Biochemist: The target is a DUF1829 domain-containing protein: MLAVNDLFYLASPMVSSLFLEDVVAWLDENGIRYTPNVKFTGKSGYDHLFDFVIPKSKKRPERILQAINRPSRDEAGATAFAWIDTREVRASDSRAYALPNDSERLVSSSVMDALNSYEVYPILWSKRQEAVEELVV

The starting design is a 74-residue minibinder: QTLEERALEQHELMKSVLRSFQKDVLTMVDNDFKSGKINRAEYEAIYKERDDYFSMALLKEKEMYKREIAAIRS

Here is the predicted structure of the unmutated complex.
């Protein structure tokens, strides 16, 4: 039933990832290769789920990419820890990026501070095309 | 909001995040022991290793905060 399916997609936690679908479409349209929904056990023993892993190539290191639909201080902090904990068990040149969604409101300076301070490099959704060259190879 | 206030807010946020993950991880180790997945010797070793990791992470966060404050005041 279309109305039920539409409500399910909009109301459930799984459907709250409409932004994630936009990110997937963008990655695909630009020929960026990735593995979705990758789990890494961090140095702490905690299992972290990452939205996308872009594999190492001859020119670029492994790149881990997290979509953040509703950027908040708490989400930025949790993302920062997930990276700190995971980089301990990945290649030394692995890099982390976040895609905070700024389409409906500005991303606060505290969110940007938390991400940058812990080397999770933010790519604002509105400026995503500036990052394609770094991600496509 | 001042630079020192922003630095303090970030520091408090990261302490809270680290303590929350520490609690979750150590609870997982407790549960593994209670369920019999690990024996007492394994439990004591893993618990200490995980707790030491978070103690070091909190110390590193404190050092980063101190350095940031010193830079703001210089």
């Amino acid at each position: 039933m279309l109305a039920v399916n539409d409500l399910f997609y909009l109301a459930s936690p799984m459907v709250s990832s409409l932004f994630l679908e936009d990110v997937v479409a963008w990655l695909d349209e630009n020929g960026i290769r990735y593995t979705p929904n990758v789990k890494f056990t961090g140095k702490s023993g905690y299992d972290h789920l990452f939205d996308f892993v872009i594999p190492k190539s001859k020119k670029r290191p492994e790149r881990i990419l997290q979509a953040i639909n509703r950027p908040s201080r708490d989400e930025a902090g949790a993302t920062a820890f997930a990276w700190i904990d995971t980089r301990e068990v990945r290649a030394s040149d692995s890099r982390a990026y976040a895609l905070p969604n700024d389409s409906e409101r500005l991303v606060s300076s505290s969110v940007m501070d938390a991400l940058n301070s812990y080397e999770v490099y933010p790519i604002l959704w509105s400026k995503r095309q500036e990052a394609v060259e770094e991600l496509v190879v | 909001q001042t630079l020192e206030e922003r630095a303090l807010e970030q520091h408090e946020l990261m302490k809270s995040v680290l303590r929350s993950f520490q609690k979750d991880v150590l609870t997982m180790v407790d549960n593994d022991f209670k369920s019999g997945k690990i024996n007492r010797a394994e439990y004591e070793a893993i618990y200490k290793e995980r707790d030491d990791y978070f103690s070091m992470a909190l110390l590193k966060e404190k050092e980063m905060y101190k350095r940031e404050i010193a830079a703001i005041r210089s």

How does it sit?

Structural biologist: Every structure and binding outcome here is predicted, not measured. The binder lays two helices on the target. The first runs from the target's Asp113 past Phe81 to Tyr46, and the second returns from the target's Ser44 loop toward Tyr118. Each round is judged against the incumbent, the best design so far.

Biochemist: What does Arg6→Asn do to the binder?

Structural biologist: Arg6, in the first helix, forms a salt bridge with the target's Asp113. The change is expected to hurt. Asparagine still hydrogen-bonds there, but a neutral amide probably cannot replace the charge pairing.

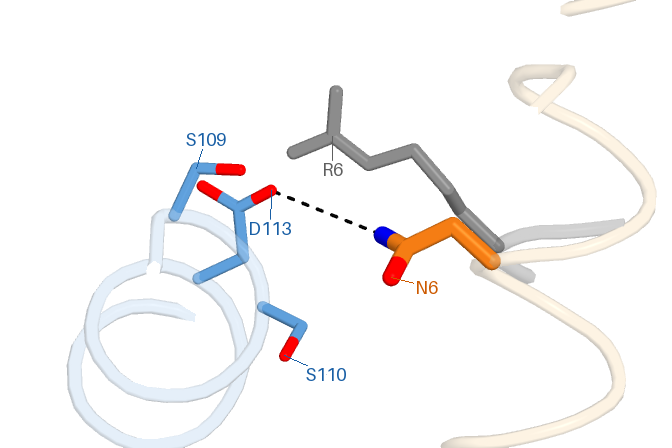
Arg6→Asn near the target's Asp113, with the old side chain gray, the new one orange and target residues blue. In every panel, a dashed line is a polar contact in that particular model; the text follows the consensus of the predictions, so the two can differ.

Biochemist: And Asp24→Lys, farther along that helix?

Structural biologist: Asp24 only grazes the target's Tyr46. Lysine is expected to help, and joins the incumbent. It lies against Tyr46, as the binder's Met28 now does, although Met14 leaves the target's Gly77. Lysine's long hydrocarbon stem probably suits the ring better than a short carboxylate.

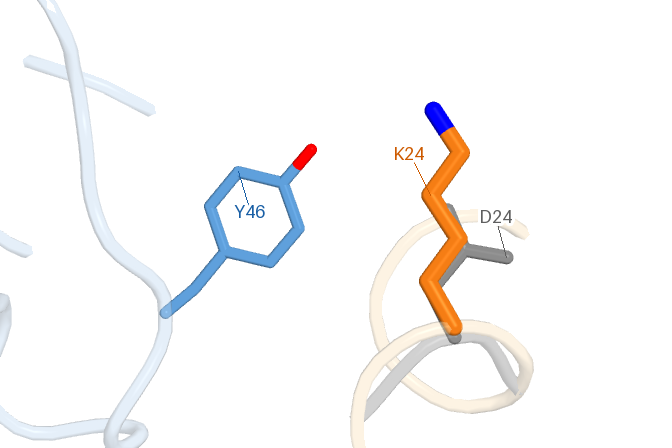
Asp24→Lys beside the target's Tyr46.

Biochemist: What about Glu9→Val?

Structural biologist: In the incumbent, this first-helix glutamate just brushes the target's Arg73. Little difference is expected, so Glu9 stays. Valine's contact is equally faint, suggesting a peripheral position.

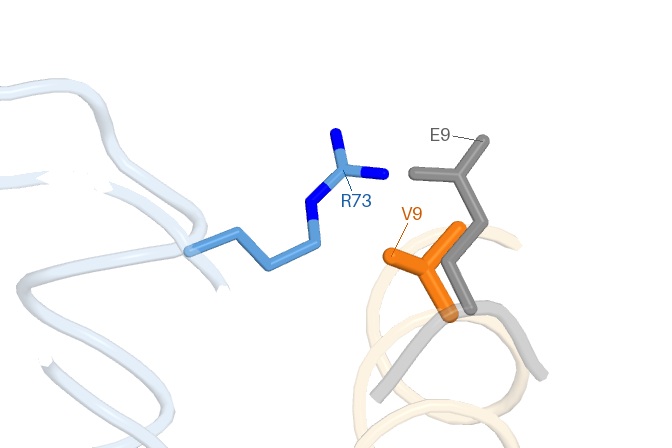
Glu9→Val near the target's Arg73.

Biochemist: How does Gln10→Tyr/Val25→Tyr fare in the first helix?

Structural biologist: Gln10 hydrogen-bonds to the target's Ser117 and touches Ala114 and Tyr118, while Val25 rests on the target's Tyr46. The pair is expected to hurt badly. No reliable binding arrangement emerges. Either ring might crowd the interface, but their effects cannot be separated.

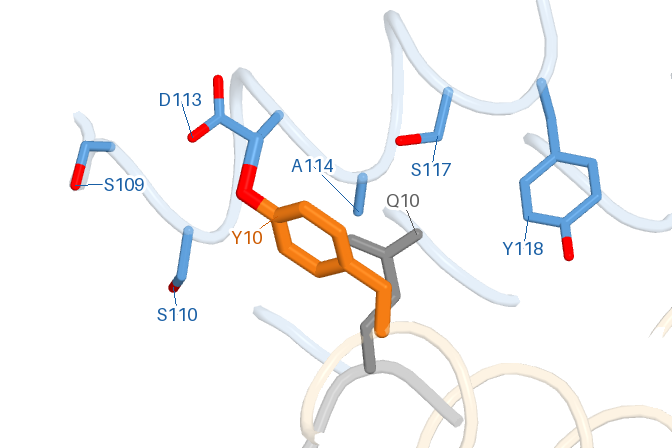
Gln10→Tyr with the target's Ala114, Ser117 and Tyr118.

Biochemist: And Phe21→Leu?

Structural biologist: Phe21 reaches from the first helix to the target's Tyr46, Ala78 and Phe81. Leucine is expected to hurt greatly, and the binder cannot be placed with confidence. A smaller, branched side chain may fail to span the two target rings.

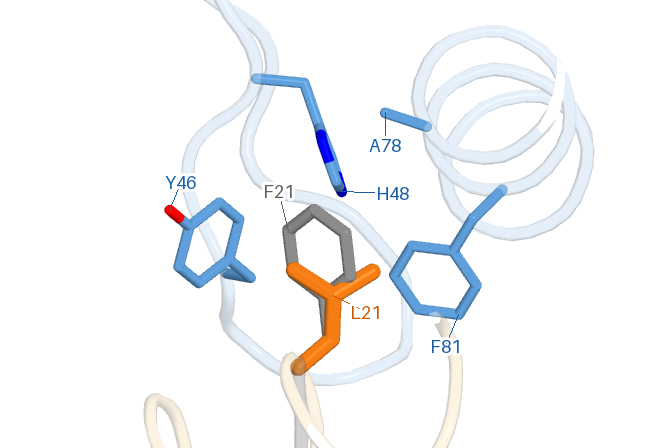
Phe21→Leu among the target's Tyr46, Ala78 and Phe81.

Biochemist: What of Phe54→Gln, in the second helix?

Structural biologist: Phe54 sits against the target's Ser44 and Phe81. This change is expected to hurt severely, leaving the docking uncertain. A polar amide is presumably poor cover for that hydrophobic ring.

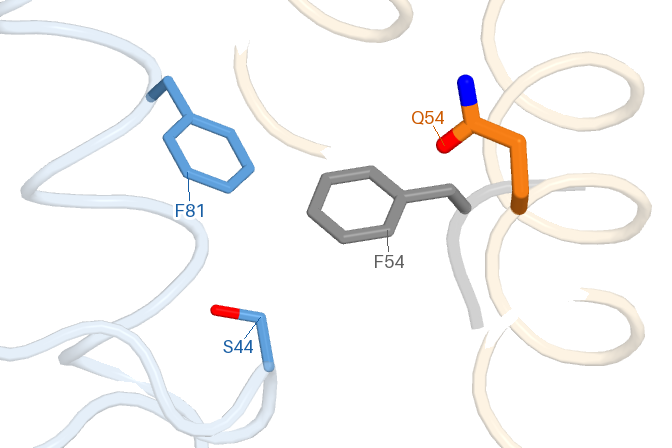
Phe54→Gln, overlaid on the incumbent's pose, with the target's Ser44 and Phe81.

Biochemist: How about Arg6→Thr/Leu13→His?

Structural biologist: In the first helix, Arg6 pairs with the target's Asp113, and Leu13 leans on the target's Arg73. Together the changes are expected to hurt. Threonine merely skims the target's Ser110, while histidine contacts the target's Arg73 and Asp74, hydrogen-bonding to the former's backbone. The lost salt bridge is a plausible cause, given Arg6→Asn, but this round does not isolate it.

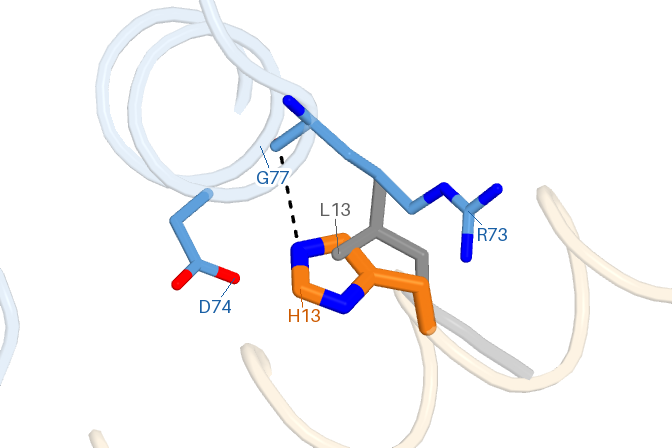
Leu13→His beside the target's Arg73 and Asp74.

Biochemist: And Leu13→Gln/Glu61→Val?

Structural biologist: Leu13 touches the target's Arg73, and Glu61, in the second helix, hydrogen-bonds to the target's Tyr118. The combination is expected to hurt a great deal. Glutamine bonds to the target's Asp74 instead, valine hardly reaches Tyr118, and the binder's Met28 loses the target's Tyr46. Loosening both helices may be the cost, though neither change can be blamed alone.

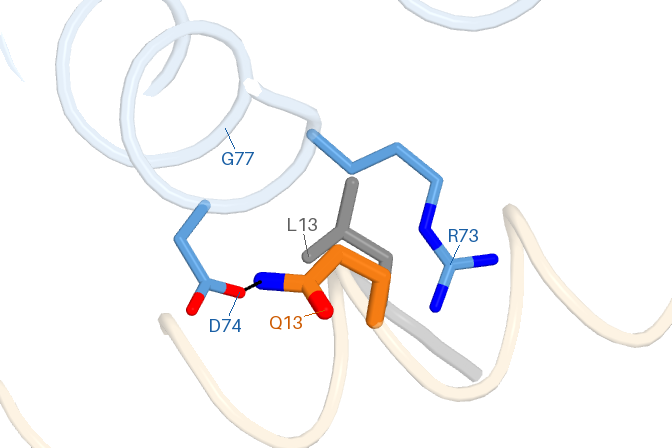
Leu13→Gln with the target's Arg73 and Asp74.

Biochemist: What happens with Arg50→Tyr?

Structural biologist: Arg50, in the second helix, lies against the target's Ser44 and hydrogen-bonds to its backbone. Tyrosine is expected to hurt sharply, with no dependable pose. A rigid ring probably cannot reproduce arginine's flexible reach to that loop.

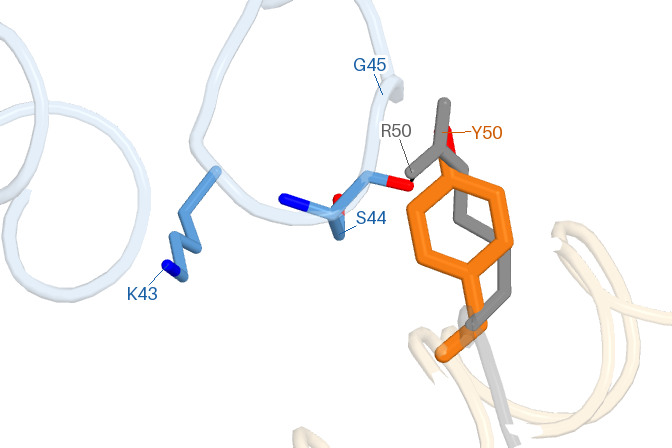
Arg50→Tyr by the target's Lys43, Ser44 and Gly45.

Biochemist: And Gln10→Trp/Tyr53→Asn?

Structural biologist: Gln10 meets the target's Ala114, Ser117 and Tyr118. Tyr53, in the second helix, lies along the target's Lys43 and Ser44 and hydrogen-bonds to Asp85. These changes are expected to hurt heavily, and the binder's placement is unresolved. Excess bulk at 10, a missing ring at 53, or both could be responsible.

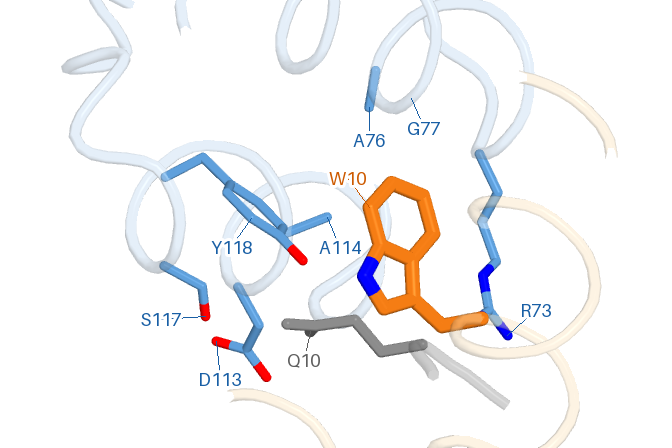
Gln10→Trp near the target's Ala114, Ser117 and Tyr118.

Biochemist: What does Phe21→Tyr/Ala57→Leu do?

Structural biologist: Phe21 contacts the target's Tyr46, Ala78 and Phe81, while Ala57, in the second helix, has no consistent partner. The pair is expected to help, and both enter the incumbent. Tyrosine keeps the two aromatic contacts, leucine lightly touches the target's Phe81 and Ile84, and the binder's Val25 gains the target's Ser44. The patch may be better filled, but the credit cannot be divided.

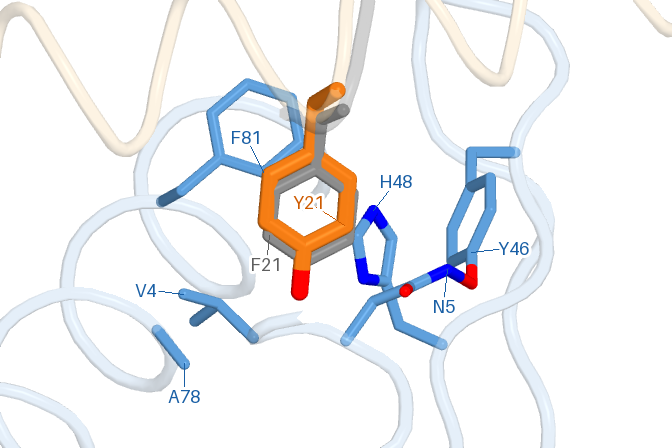
Phe21→Tyr among the target's Tyr46, Ala78 and Phe81.

Biochemist: How about Gln10→Leu?

Structural biologist: Gln10 still hydrogen-bonds to the target's Ser117. Leucine is expected to help and is carried forward. It trades that bond for packing against the target's Asp113, Ala114 and Tyr118. The site seems to favor a medium-sized nonpolar side chain, which would also fit the rounds with large rings here.

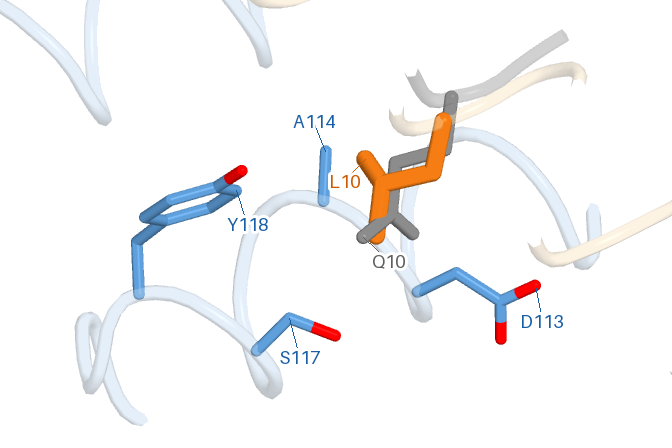
Gln10→Leu with the target's Asp113, Ala114, Ser117 and Tyr118.

Biochemist: And Tyr53→Phe?

Structural biologist: Tyr53 covers the target's Lys43 and Ser44 and bonds to Asp85. Removing its hydroxyl is expected to be neutral, so the incumbent stands. Phenylalanine keeps the loop contacts and adds the target's Glu88, while the binder's Leu57 settles on the target's Ile84. The ring probably matters more than the hydrogen bond.

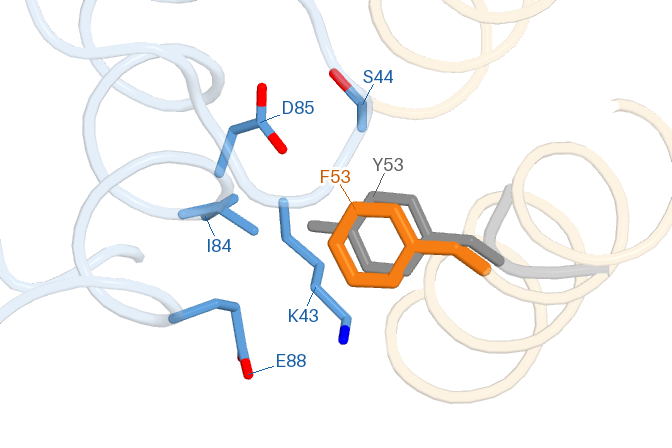
Tyr53→Phe near the target's Lys43, Ser44, Asp85 and Glu88.

Biochemist: What about Met14→Thr?

Structural biologist: Met14 stretches from the first helix across the target's Gly77, Ala80 and Tyr118. Shortening it is expected to hurt. Threonine retains only Tyr118, now with a hydrogen bond, and the binder's Leu10 loses that ring. The new bond apparently cannot repay the lost packing.

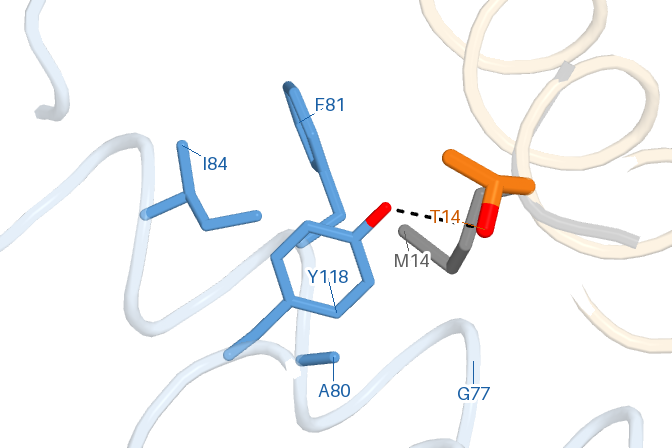
Met14→Thr with the target's Gly77, Ala80 and Tyr118.

Biochemist: And Gln1→Met?

Structural biologist: Gln1, in the loop opening the binder, makes no lasting target contact. No real effect is expected, and the change is not kept. Methionine finds no partner either.

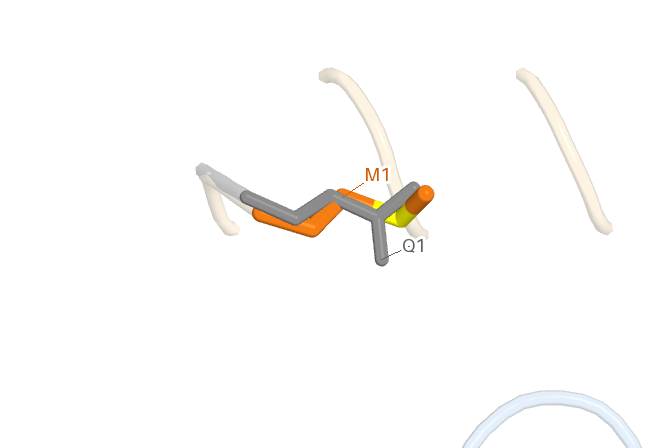
Gln1→Met, with no target residue close enough to draw.

Biochemist: How does Leu13→His/Ala41→Glu compare?

Structural biologist: Leu13 rests on the target's Arg73, while Ala41, in the second helix, has no stable contact. The pair is expected neither to help nor to hurt, so the incumbent remains. Histidine hydrogen-bonds to Arg73's side chain and backbone, and glutamate stays unengaged. The binder's Leu10, Met14 and Val17 lose some packing, perhaps offsetting those bonds.

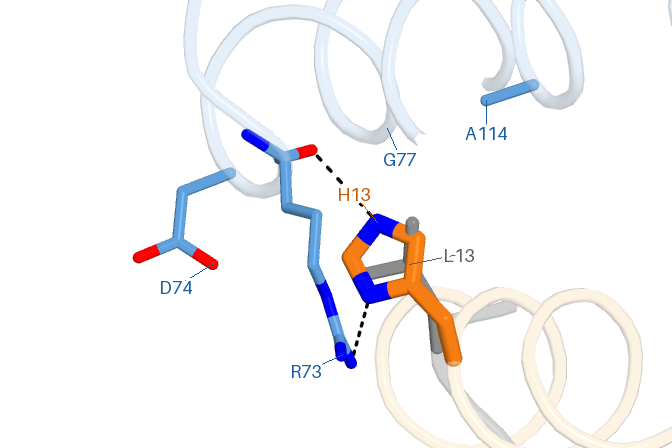
Leu13→His near the target's Arg73, Asp74 and Gly77.

Biochemist: And Leu57→Val/Glu61→Leu?

Structural biologist: Leu57 grazes the target's Phe81 and Ile84, and Glu61 bonds to the target's Tyr118. The result is expected to be much the same, and neither change is adopted. Valine brushes Ile84, while leucine lies against Tyr118. Packing may substitute for the hydrogen bond, something the shorter valine at 61 scarcely offers.

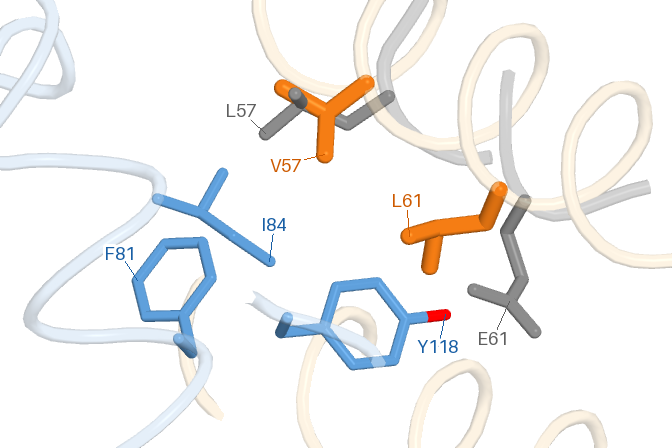
Leu57→Val/Glu61→Leu with the target's Phe81, Ile84 and Tyr118.

Biochemist: Which design is best overall?

Structural biologist: The one carrying Gln10→Leu/Phe21→Tyr/Asp24→Lys/Ala57→Leu. It is predicted to be far better than the start, with a confidently modelled interface: QTLEERALELHELMKSVLRSYQKKVLTMVDNDFKSGKINRAEYEAIYKERDDYFSMLLLKEKEMYKREIAAIRS

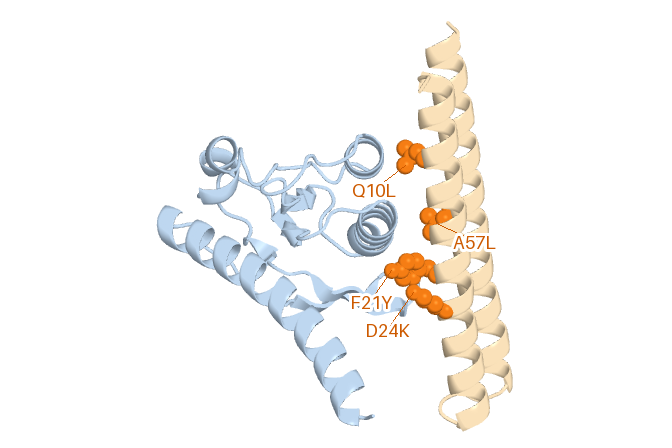
The final complex, with the target pale blue, the binder pale orange and side chains that differ from the start as orange spheres.

Biochemist: So what does this target want from a binder?

Structural biologist: The predictions favor aromatic rings at binder positions 21 and 54 against the target's Phe81, with the binder's Lys24, Val25 and Met28 around the target's Tyr46. The target's Ser44 loop suits arginine at 50 and probably a ring at 53, hydroxyl optional. Near the target's Tyr118, they favor leucine at 10, a long nonpolar side chain at 14, and perhaps enough reach at 61 to bond or pack. Arginine at 6 complements the target's Asp113.

They disfavor removing either arginine, shortening Met14, or giving up the rings at 21 and 54. Large rings at 10 and 25 also look risky, though that evidence comes only from paired changes.